The target is an SseB protein N-terminal domain-containing protein from Gemmataceae, possibly just one domain of it: MSDEIQPFVVYRIDGAQMECALWQFKDGQKALAFFLSGDAATSFKESANLGPEWKIFCPAREALLQMLKGCHEAGIGYAVLDPDLERAKRIFNIQDILSAVAE

The starting binder is a nanobody: QVQLVESVGGLVQPGDSLRLSCAASGPTSSIFLTAWFRQVPGKEREFVSHIAFDGSTYYADSVEGRFTISRDSAKRTVYLQMNTLAPEDTAAYYCAAGTKWSFRLDELKAYDSWGQGTLVTVSS

Here is the predicted structure of the unmutated complex.
């Protein structure tokens, strides 16, 4: 992630749980999906048939870093930028992102 | 750092109502969550209610239907309207704010800023 990108995520709040939409590799591993624009996030939400409880949010840099840390702690090792339902061309290793923004 | 100041609590009778407020200052645009917790002496703080950045609300089972959380964004203030108070509601009430993303919103670790607490006593 560069300092100039403020990506969007698709999320829902279900009671006391906040969830992010995940994208899944063929081997079953999951990745955080994020998007360069609200339109891209909306298109993904519609294509995946995510219901109206799922919303779109553009986290500030600190919030995004905490989301990435939380994903990593939960065993989600990758983030994918602008995936469609079948392919992700831009795949990021979350630990590498976190290491690169540490001072 | 976000700073939080609770309103003065009070001593009330069973069945009474009381409204607490929590005024936030500092970098309040970074707040994802504002919540109320309460603590009886000798016990751990327990979750009461939260309101998220998108307006979503959630309540502990023990207060649902009696308490209402709300937000006035122009005043940077979150309120807890407590109706039908009972002696078991006696506690120190703490306002808390989370500025970091968290997957469990009813846990203490989701919140990184805390008010000093305000005592609510419901006579027995």
């Amino acid at each position: 992630m560069s300092d100039e990108i403020q990506p969007f995520v698709v999320y829902r709040i279900d009671g006391a749980q906040m969830e992010c939409a995940l994208w899944q590799f063929k081997d079953g591993q999951k990745a955080l999906a994020f998007f360069l624009s609200g339109d891209a996030a909306t298109s993904f939400k519609e294509s995946a048939n995510l219901g109206p409880e799922w919303k779109i949010f553009c986290p500030a840099r600190e919030a995004l870093l905490q989301m990435l840390k939380g994903c990593h702690e939960a065993g989600i090792g990758y983030a994918v930028l602008d995936p469609d339902l079948e392919r992700a061309k831009r795949i990021f290793n979350i630990q590498d992102i976190l290491s690169a923004v540490a001072e | 750092q976000v700073q939080l100041v609770e309103s003065v609590g009070g001593l009330v009778q069973p069945g009474d109502s009381l409204r607490l407020s929590c005024a936030a200052s500092g970098p309040t645009s970074s707040i994802f969550l504002t919540a109320w917790f309460r603590q009886v002496p000798g016990k751990e703080r327990e979750f009461v209610s939260h309101i998220a950045f998108d307006g979503s609300t959630y309540y502990a089972d023990s207060v649902e239907g009696r308490f209402t959380i709300s937000r006035d964004s122009a005043k940077r203030t979150v309120y807890l309207q407590m109706n039908t108070l009972a002696p078991e509601d006696t506690a120190a009430y703490y306002c808390a704010a989370g500025t970091k993303w968290s997957f469990r919103l009813d846990e203490l670790k989701a919140y990184d800023s805390w008010g000093q607490g305000t005592l609510v006593t419901v006579s027995s």

The site combines the target's strands (Y11, I13, M18, C20, K55, F57), a loop (G15, A16) and a helix (around A63 to A74). The binder's CDR1 loop reaches the helix, CDR2 lies on the strands and loop, and CDR3 touches all three, forming backbone hydrogen bonds with target A16 and M18.

Numbering is sequential along each chain, with no antibody scheme applied. All structures and binding outcomes here are computed, not measured. Each mutant is built on, and compared with, the best design so far, called the incumbent.

## Mutant 1: L105I

Binder L105, in CDR3, rests against target A16 and M18 and makes the backbone bond to A16. In predicted binding, L105I outperforms the starting design and becomes the incumbent.

Isoleucine keeps the same contacts. Elsewhere, binder W101 gains a hydrogen bond to the target's M18 backbone, binder F103 reaches target C20, and binder K100 leaves target Q66. The benefit may come from the loop settling differently.

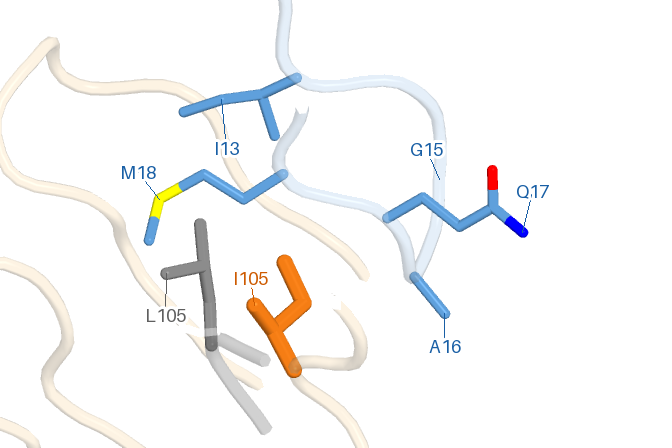
L105I beside target A16 and M18, with the old side chain gray, the new one orange and target residues blue. These views use one predicted model apiece and draw its polar contacts as dashes; the text follows the consensus of the predictions, so the two can differ.

## Mutant 2: S29Y and D54S

Binder S29, in CDR1, has no stable partner, while D54, in CDR2, touches and hydrogen-bonds to target Y11 and forms a salt bridge with target K55. In this model, the pair appears to leave the binder far worse at binding.

No reliable bound structure emerges. Losing aspartate's charge is a plausible cause, though this mutant cannot separate the mutations.

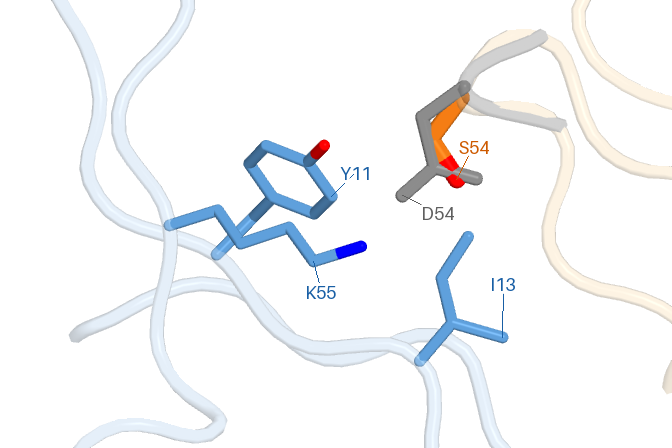
D54S laid onto the incumbent's pose, near target Y11 and K55.

## Mutant 3: T99V and F103L

In CDR3, binder T99 grazes target Q66, while F103 bonds to the target's M18 backbone and lies against C20, C71 and A74. The mutant's predicted affinity comes out far behind the incumbent's.

Its placement is uncertain. Leucine may underfill the ring's space between strand and helix, but T99V could also contribute.

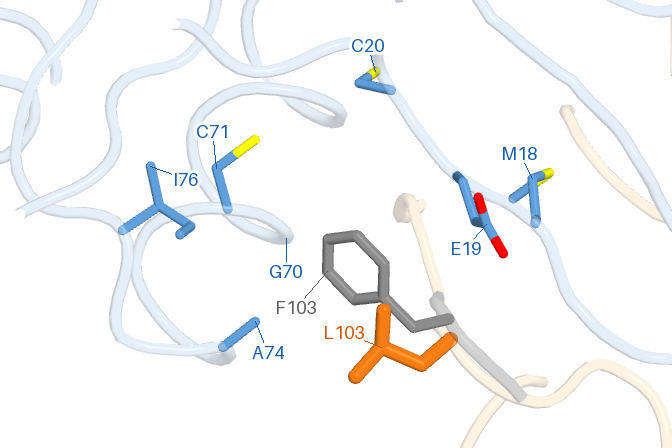
F103L among target M18, C20, C71 and A74.

## Mutant 4: W101R

Binder W101, in CDR3, contacts target Y11, M18, E19, C20, F57 and M67, and bonds to the M18 backbone. Modelled binding of W101R falls far short of the incumbent's.

The new contacts cannot be assigned with confidence. A flexible, charged side chain probably suits this largely hydrophobic patch poorly.

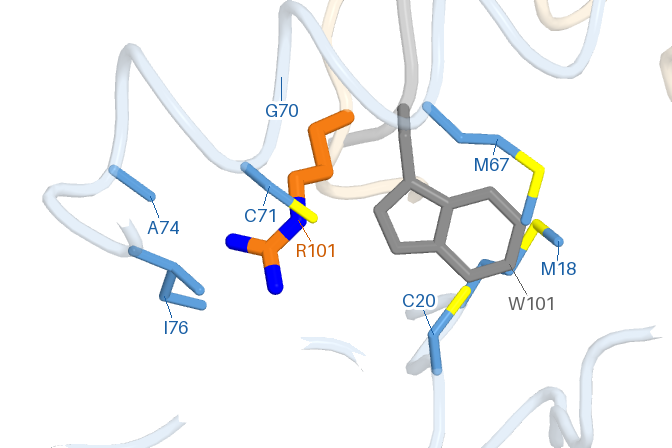
W101R near target M18, C20 and M67.

## Mutant 5: D54T and K100G

Binder D54 engages target Y11 and K55, and binder K100, in CDR3, forms a salt bridge with target E73. The model suggests that these mutations make a much poorer binder.

It finds no convincing arrangement. Neither replacement is charged, and glycine may also loosen CDR3, so either could be responsible.

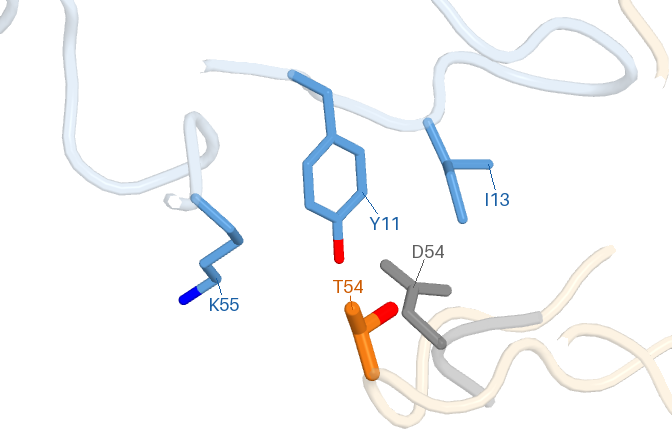
D54T beside target Y11, I13 and K55.

## Mutant 6: R104M

Binder R104, in CDR3, only brushes target A16 and Q17. Set against the incumbent, the computed affinity of R104M comes out behind.

Methionine settles against target Q17, but binder F103 loses target C20. The new contact may come at its neighbour's expense.

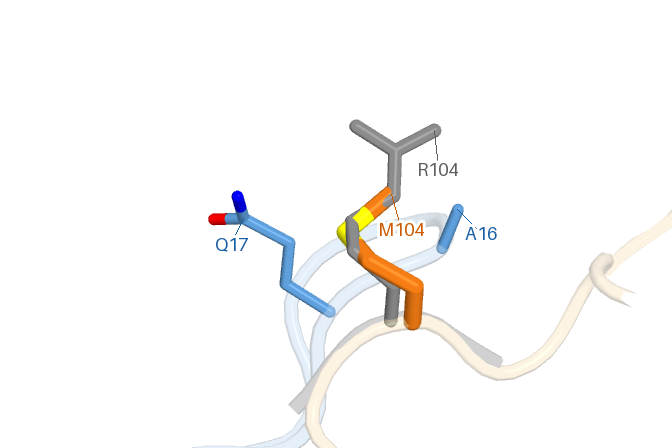
R104M beside target A16 and Q17.

## Mutant 7: Y58D and I105G

Binder Y58, in CDR2, covers target G15 and A16, while binder I105 meets target A16 and M18. This mutant is predicted to underperform the incumbent by a wide margin.

No binding mode is well supported. Both mutations strip away side-chain bulk, which probably leaves the target's loop poorly covered.

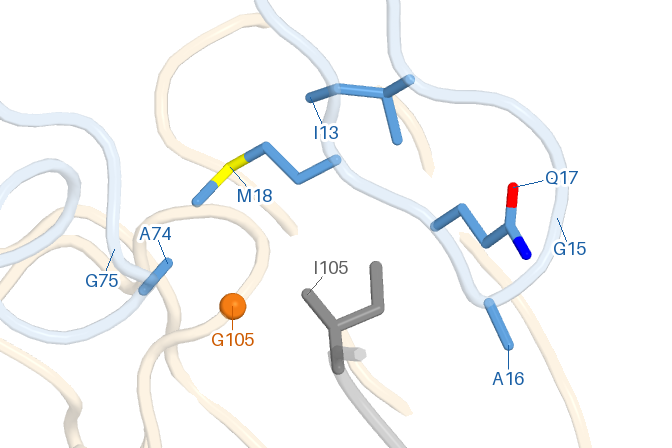
I105G laid onto the incumbent's pose, near target A16 and M18.

## Mutant 8: R104Y

Binder R104, lightly touching target A16 and Q17, now becomes aromatic. In this model, R104Y appears to leave the binder worse at binding.

Like methionine, tyrosine contacts target Q17 while binder F103 loses target C20. The shared pattern suggests that arginine better preserves the loop's shape, or that its charge helps.

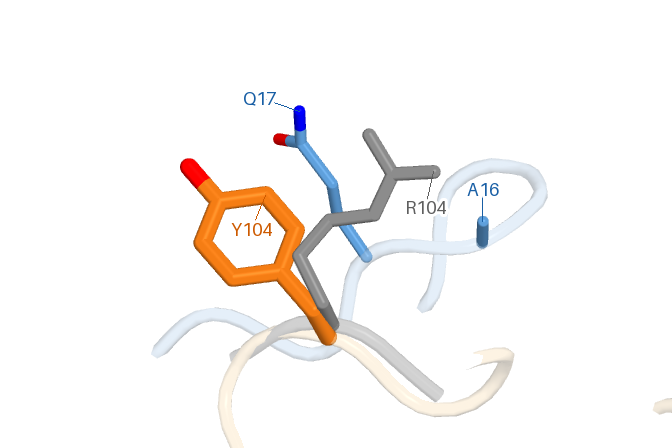
R104Y beside target A16 and Q17.

## Mutant 9: A52L

Binder A52, in CDR2, makes only glancing contact with target I13. The predicted affinity of A52L trails the incumbent's by a long way.

The model cannot place this mutant reliably. There may be too little room for leucine, which would displace the neighbouring CDR2 residues.

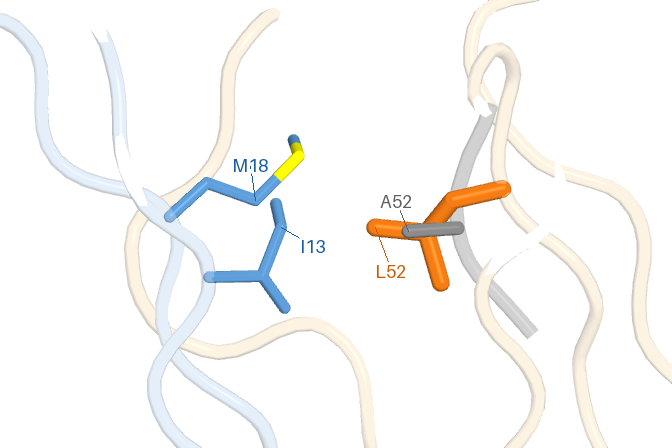
A52L near target I13 and M18.

## Mutant 10: Y58D and K100G

Binder Y58 lies over target G15 and A16, and binder K100 pairs with target E73. The mutant greatly underperforms the incumbent in computed binding.

Its bound structure is unresolved. Lost aromatic packing and a lost salt bridge are both plausible causes, but neither mutation is tested alone.

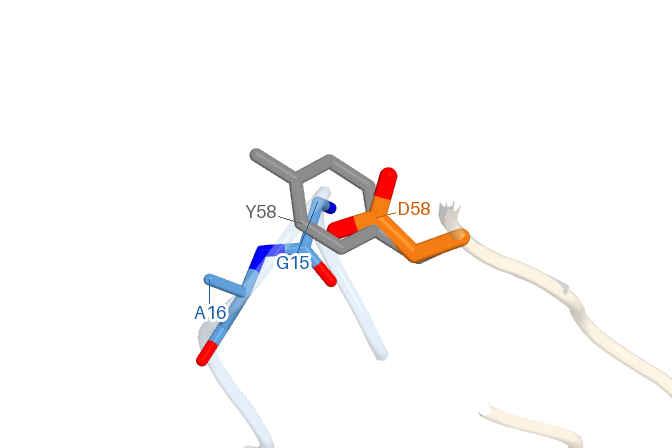
Y58D laid onto the incumbent's pose, beside target G15 and A16.

## Mutant 11: D54S

Binder D54, the partner of target Y11 and K55, now changes by itself. In the model, D54S leaves the binder far less able to bind.

No dependable pose results. This mutation alone is enough to account for mutant 2. Serine and threonine can form hydrogen bonds but not salt bridges, so the carboxylate is probably what matters.

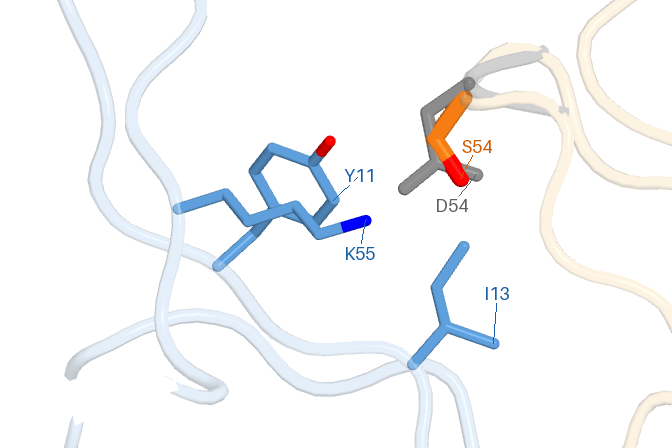
D54S laid onto the incumbent's pose, near target Y11, I13 and K55.

## Mutant 12: F53L and D106K

Binder F53, in CDR2, sits against target Y11 and F57, and binder D106, in CDR3, touches target A16. Expected affinity comes out far behind the incumbent's.

The interface is too uncertain to read. F53L removes a ring from an aromatic cluster and D106K reverses a charge, and either might be costly.

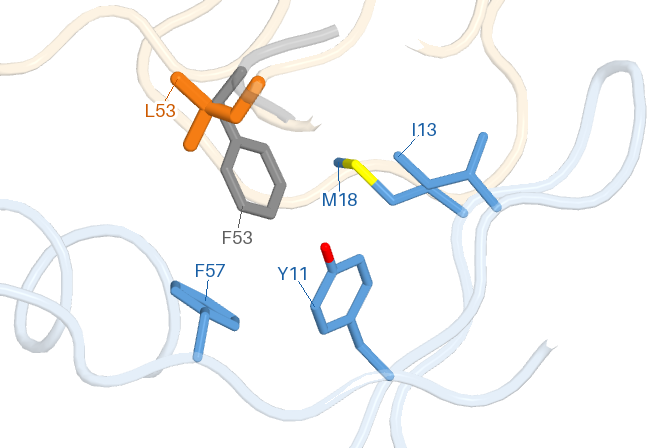
F53L laid onto the incumbent's pose, near target Y11 and F57.

## Mutant 13: S29Y and S102A

Binder S29 makes no lasting contact, and S102, in CDR3, skims target M18. The mutant outperforms the incumbent in predicted binding, and both mutations carry forward.

Y29 now reaches target E62, while A102 still only skims target M18. Tyrosine may extend the interface along the helix, and alanine may suit its nonpolar neighbour, but their shares are unknown.

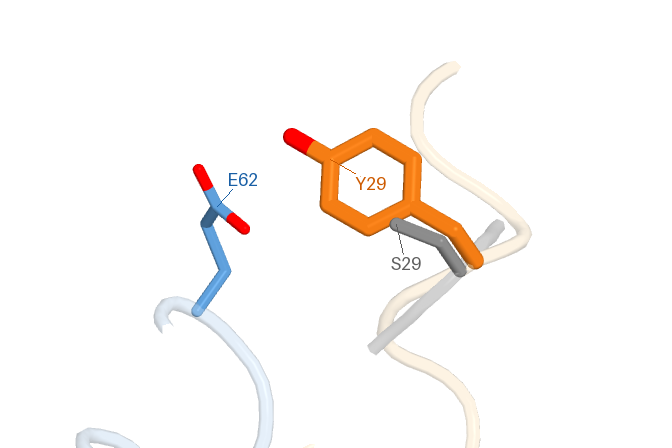
S29Y beside target E62.

## Mutant 14: L33Q and I105L

Binder L33, in CDR1, contacts target M18. Binder I105 at this stage touches only target A16, keeping its backbone bond there. In this model, the pair appears to improve binding, giving a new incumbent.

Q33 hardly reaches target M18, but the restored L105 lies against it. Binder F32, F53 and R104 gain contacts with target Q66, M18 and Q17, respectively, suggesting a broader adjustment of fit. Since isoleucine is favored in mutant 1, either Q33 supplies the gain or the preference at 105 depends on its surroundings.

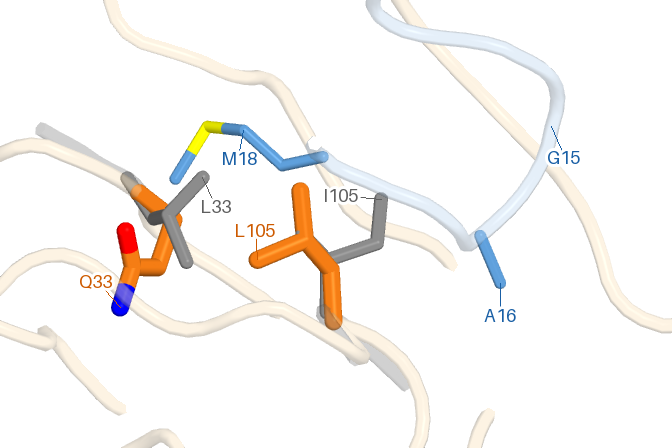
I105L and L33Q with target G15, A16 and M18.

## Mutant 15: W101Y

Binder W101 now touches target Y11, M18, F57 and M67 and still bonds to the M18 backbone. The modelled affinity of W101Y comes out far below the incumbent's.

No trustworthy complex emerges. With arginine also disfavored, the position seems to need tryptophan's broad ring and the placement of its NH donor.

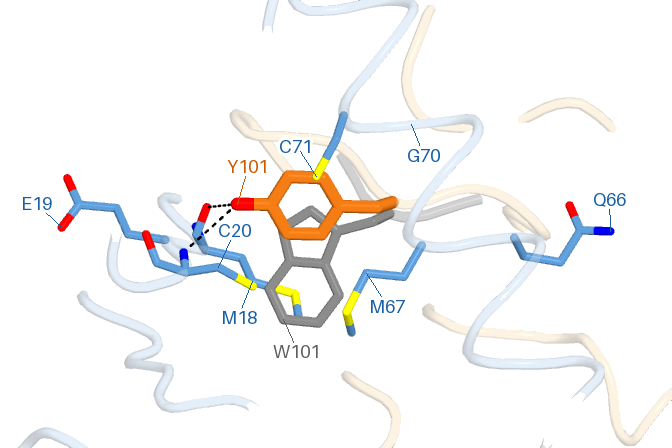
W101Y near target M18, C20 and M67.

## Mutant 16: Q33L and K100S

Binder Q33 grazes target M18, while binder K100 touches target Q66 and forms a salt bridge with E73. Predicted binding falls far short of the incumbent's.

L33 also only grazes M18, and S100 keeps Q66 but loses E73. Binder F32 loses target Q66, and binder W101 loses target Y11 and its bond to M18. The salt bridge may steady CDR3, although the reversion at 33 could share the blame.

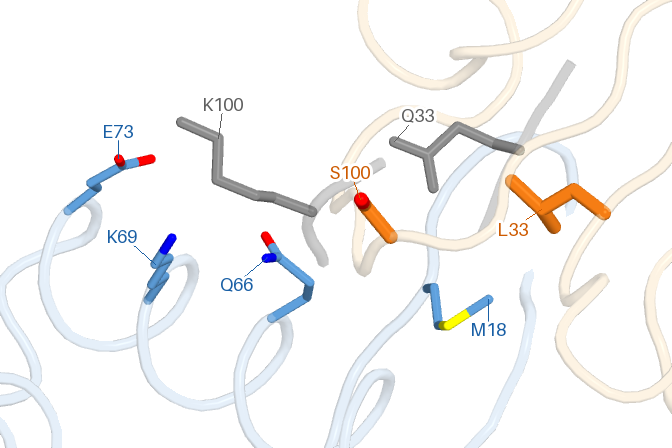
K100S and Q33L with target M18, Q66 and E73.

## Mutant 17: L105Y

Binder L105 nestles against target A16 and M18. In this model, L105Y appears to leave the binder much worse at binding.

Tyrosine keeps the backbone bond to target A16 but lies against I13 and M18, and binder W101 loses its hydrogen bond. The larger ring probably nudges CDR3 out of position.

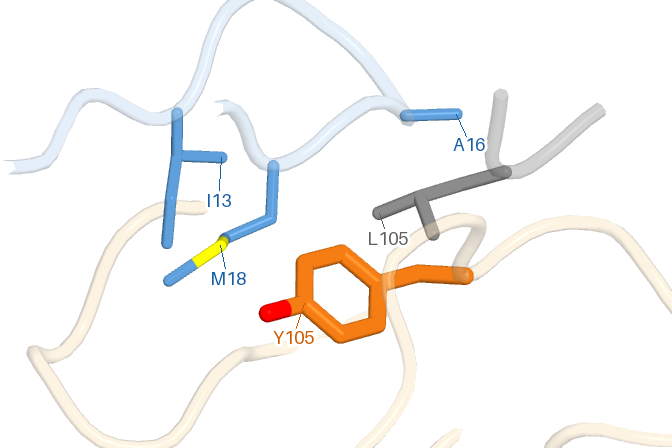
L105Y among target I13, A16 and M18.

## Mutant 18: A102S and A110G

In CDR3, binder A102 brushes target M18, and A110 has no regular target partner. The mutant's computed affinity comes out behind the incumbent's.

The contacts are unchanged and do not explain the result. Added flexibility from glycine is one possibility.

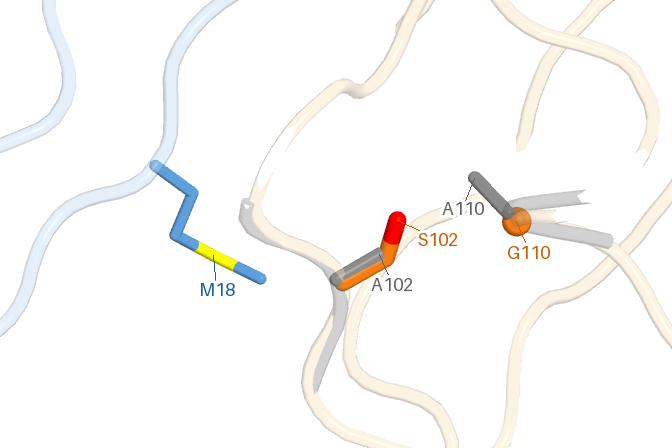
A102S and A110G with target M18.

## What the predictions favor

The overall best is mutant 14, which differs from the start by S29Y, L33Q and S102A: QVQLVESVGGLVQPGDSLRLSCAASGPTYSIFQTAWFRQVPGKEREFVSHIAFDGSTYYADSVEGRFTISRDSAKRTVYLQMNTLAPEDTAAYYCAAGTKWAFRLDELKAYDSWGQGTLVTVSS

It is predicted to bind far better than the starting design, with moderate confidence in its modelled interface.

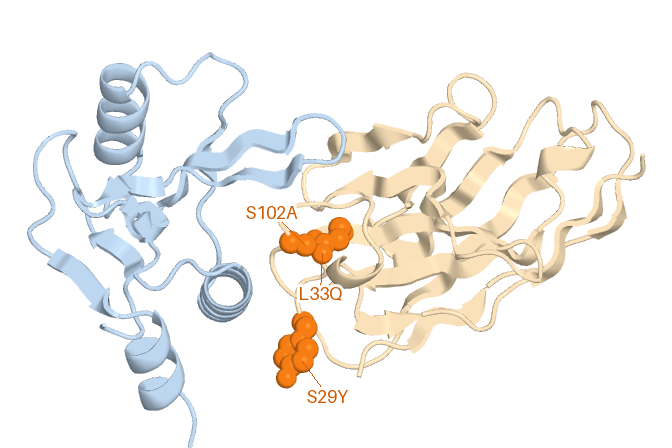
The whole final complex, with the target pale blue, the binder pale orange and side chains that differ from the start as orange spheres.

The predictions favor a CDR3 that hydrogen-bonds to the target's backbone at A16 and M18 and covers the nonpolar surface around them. That means tryptophan at binder position 101 and leucine or isoleucine at 105. In CDR2, they favor a small residue at 52 and aspartate at 54, facing target Y11 and K55. Arginine is preferred at binder 104 despite its modest contact.

Paired mutations give less direct support for aromatic residues at binder 29, 53, 58 and 103, glutamine at 33, alanine at 102, and lysine at 100 opposite target E73. The changes to avoid, by these predictions, are replacing W101, removing the charge of D54, and putting bulk at 52 or tyrosine at 105.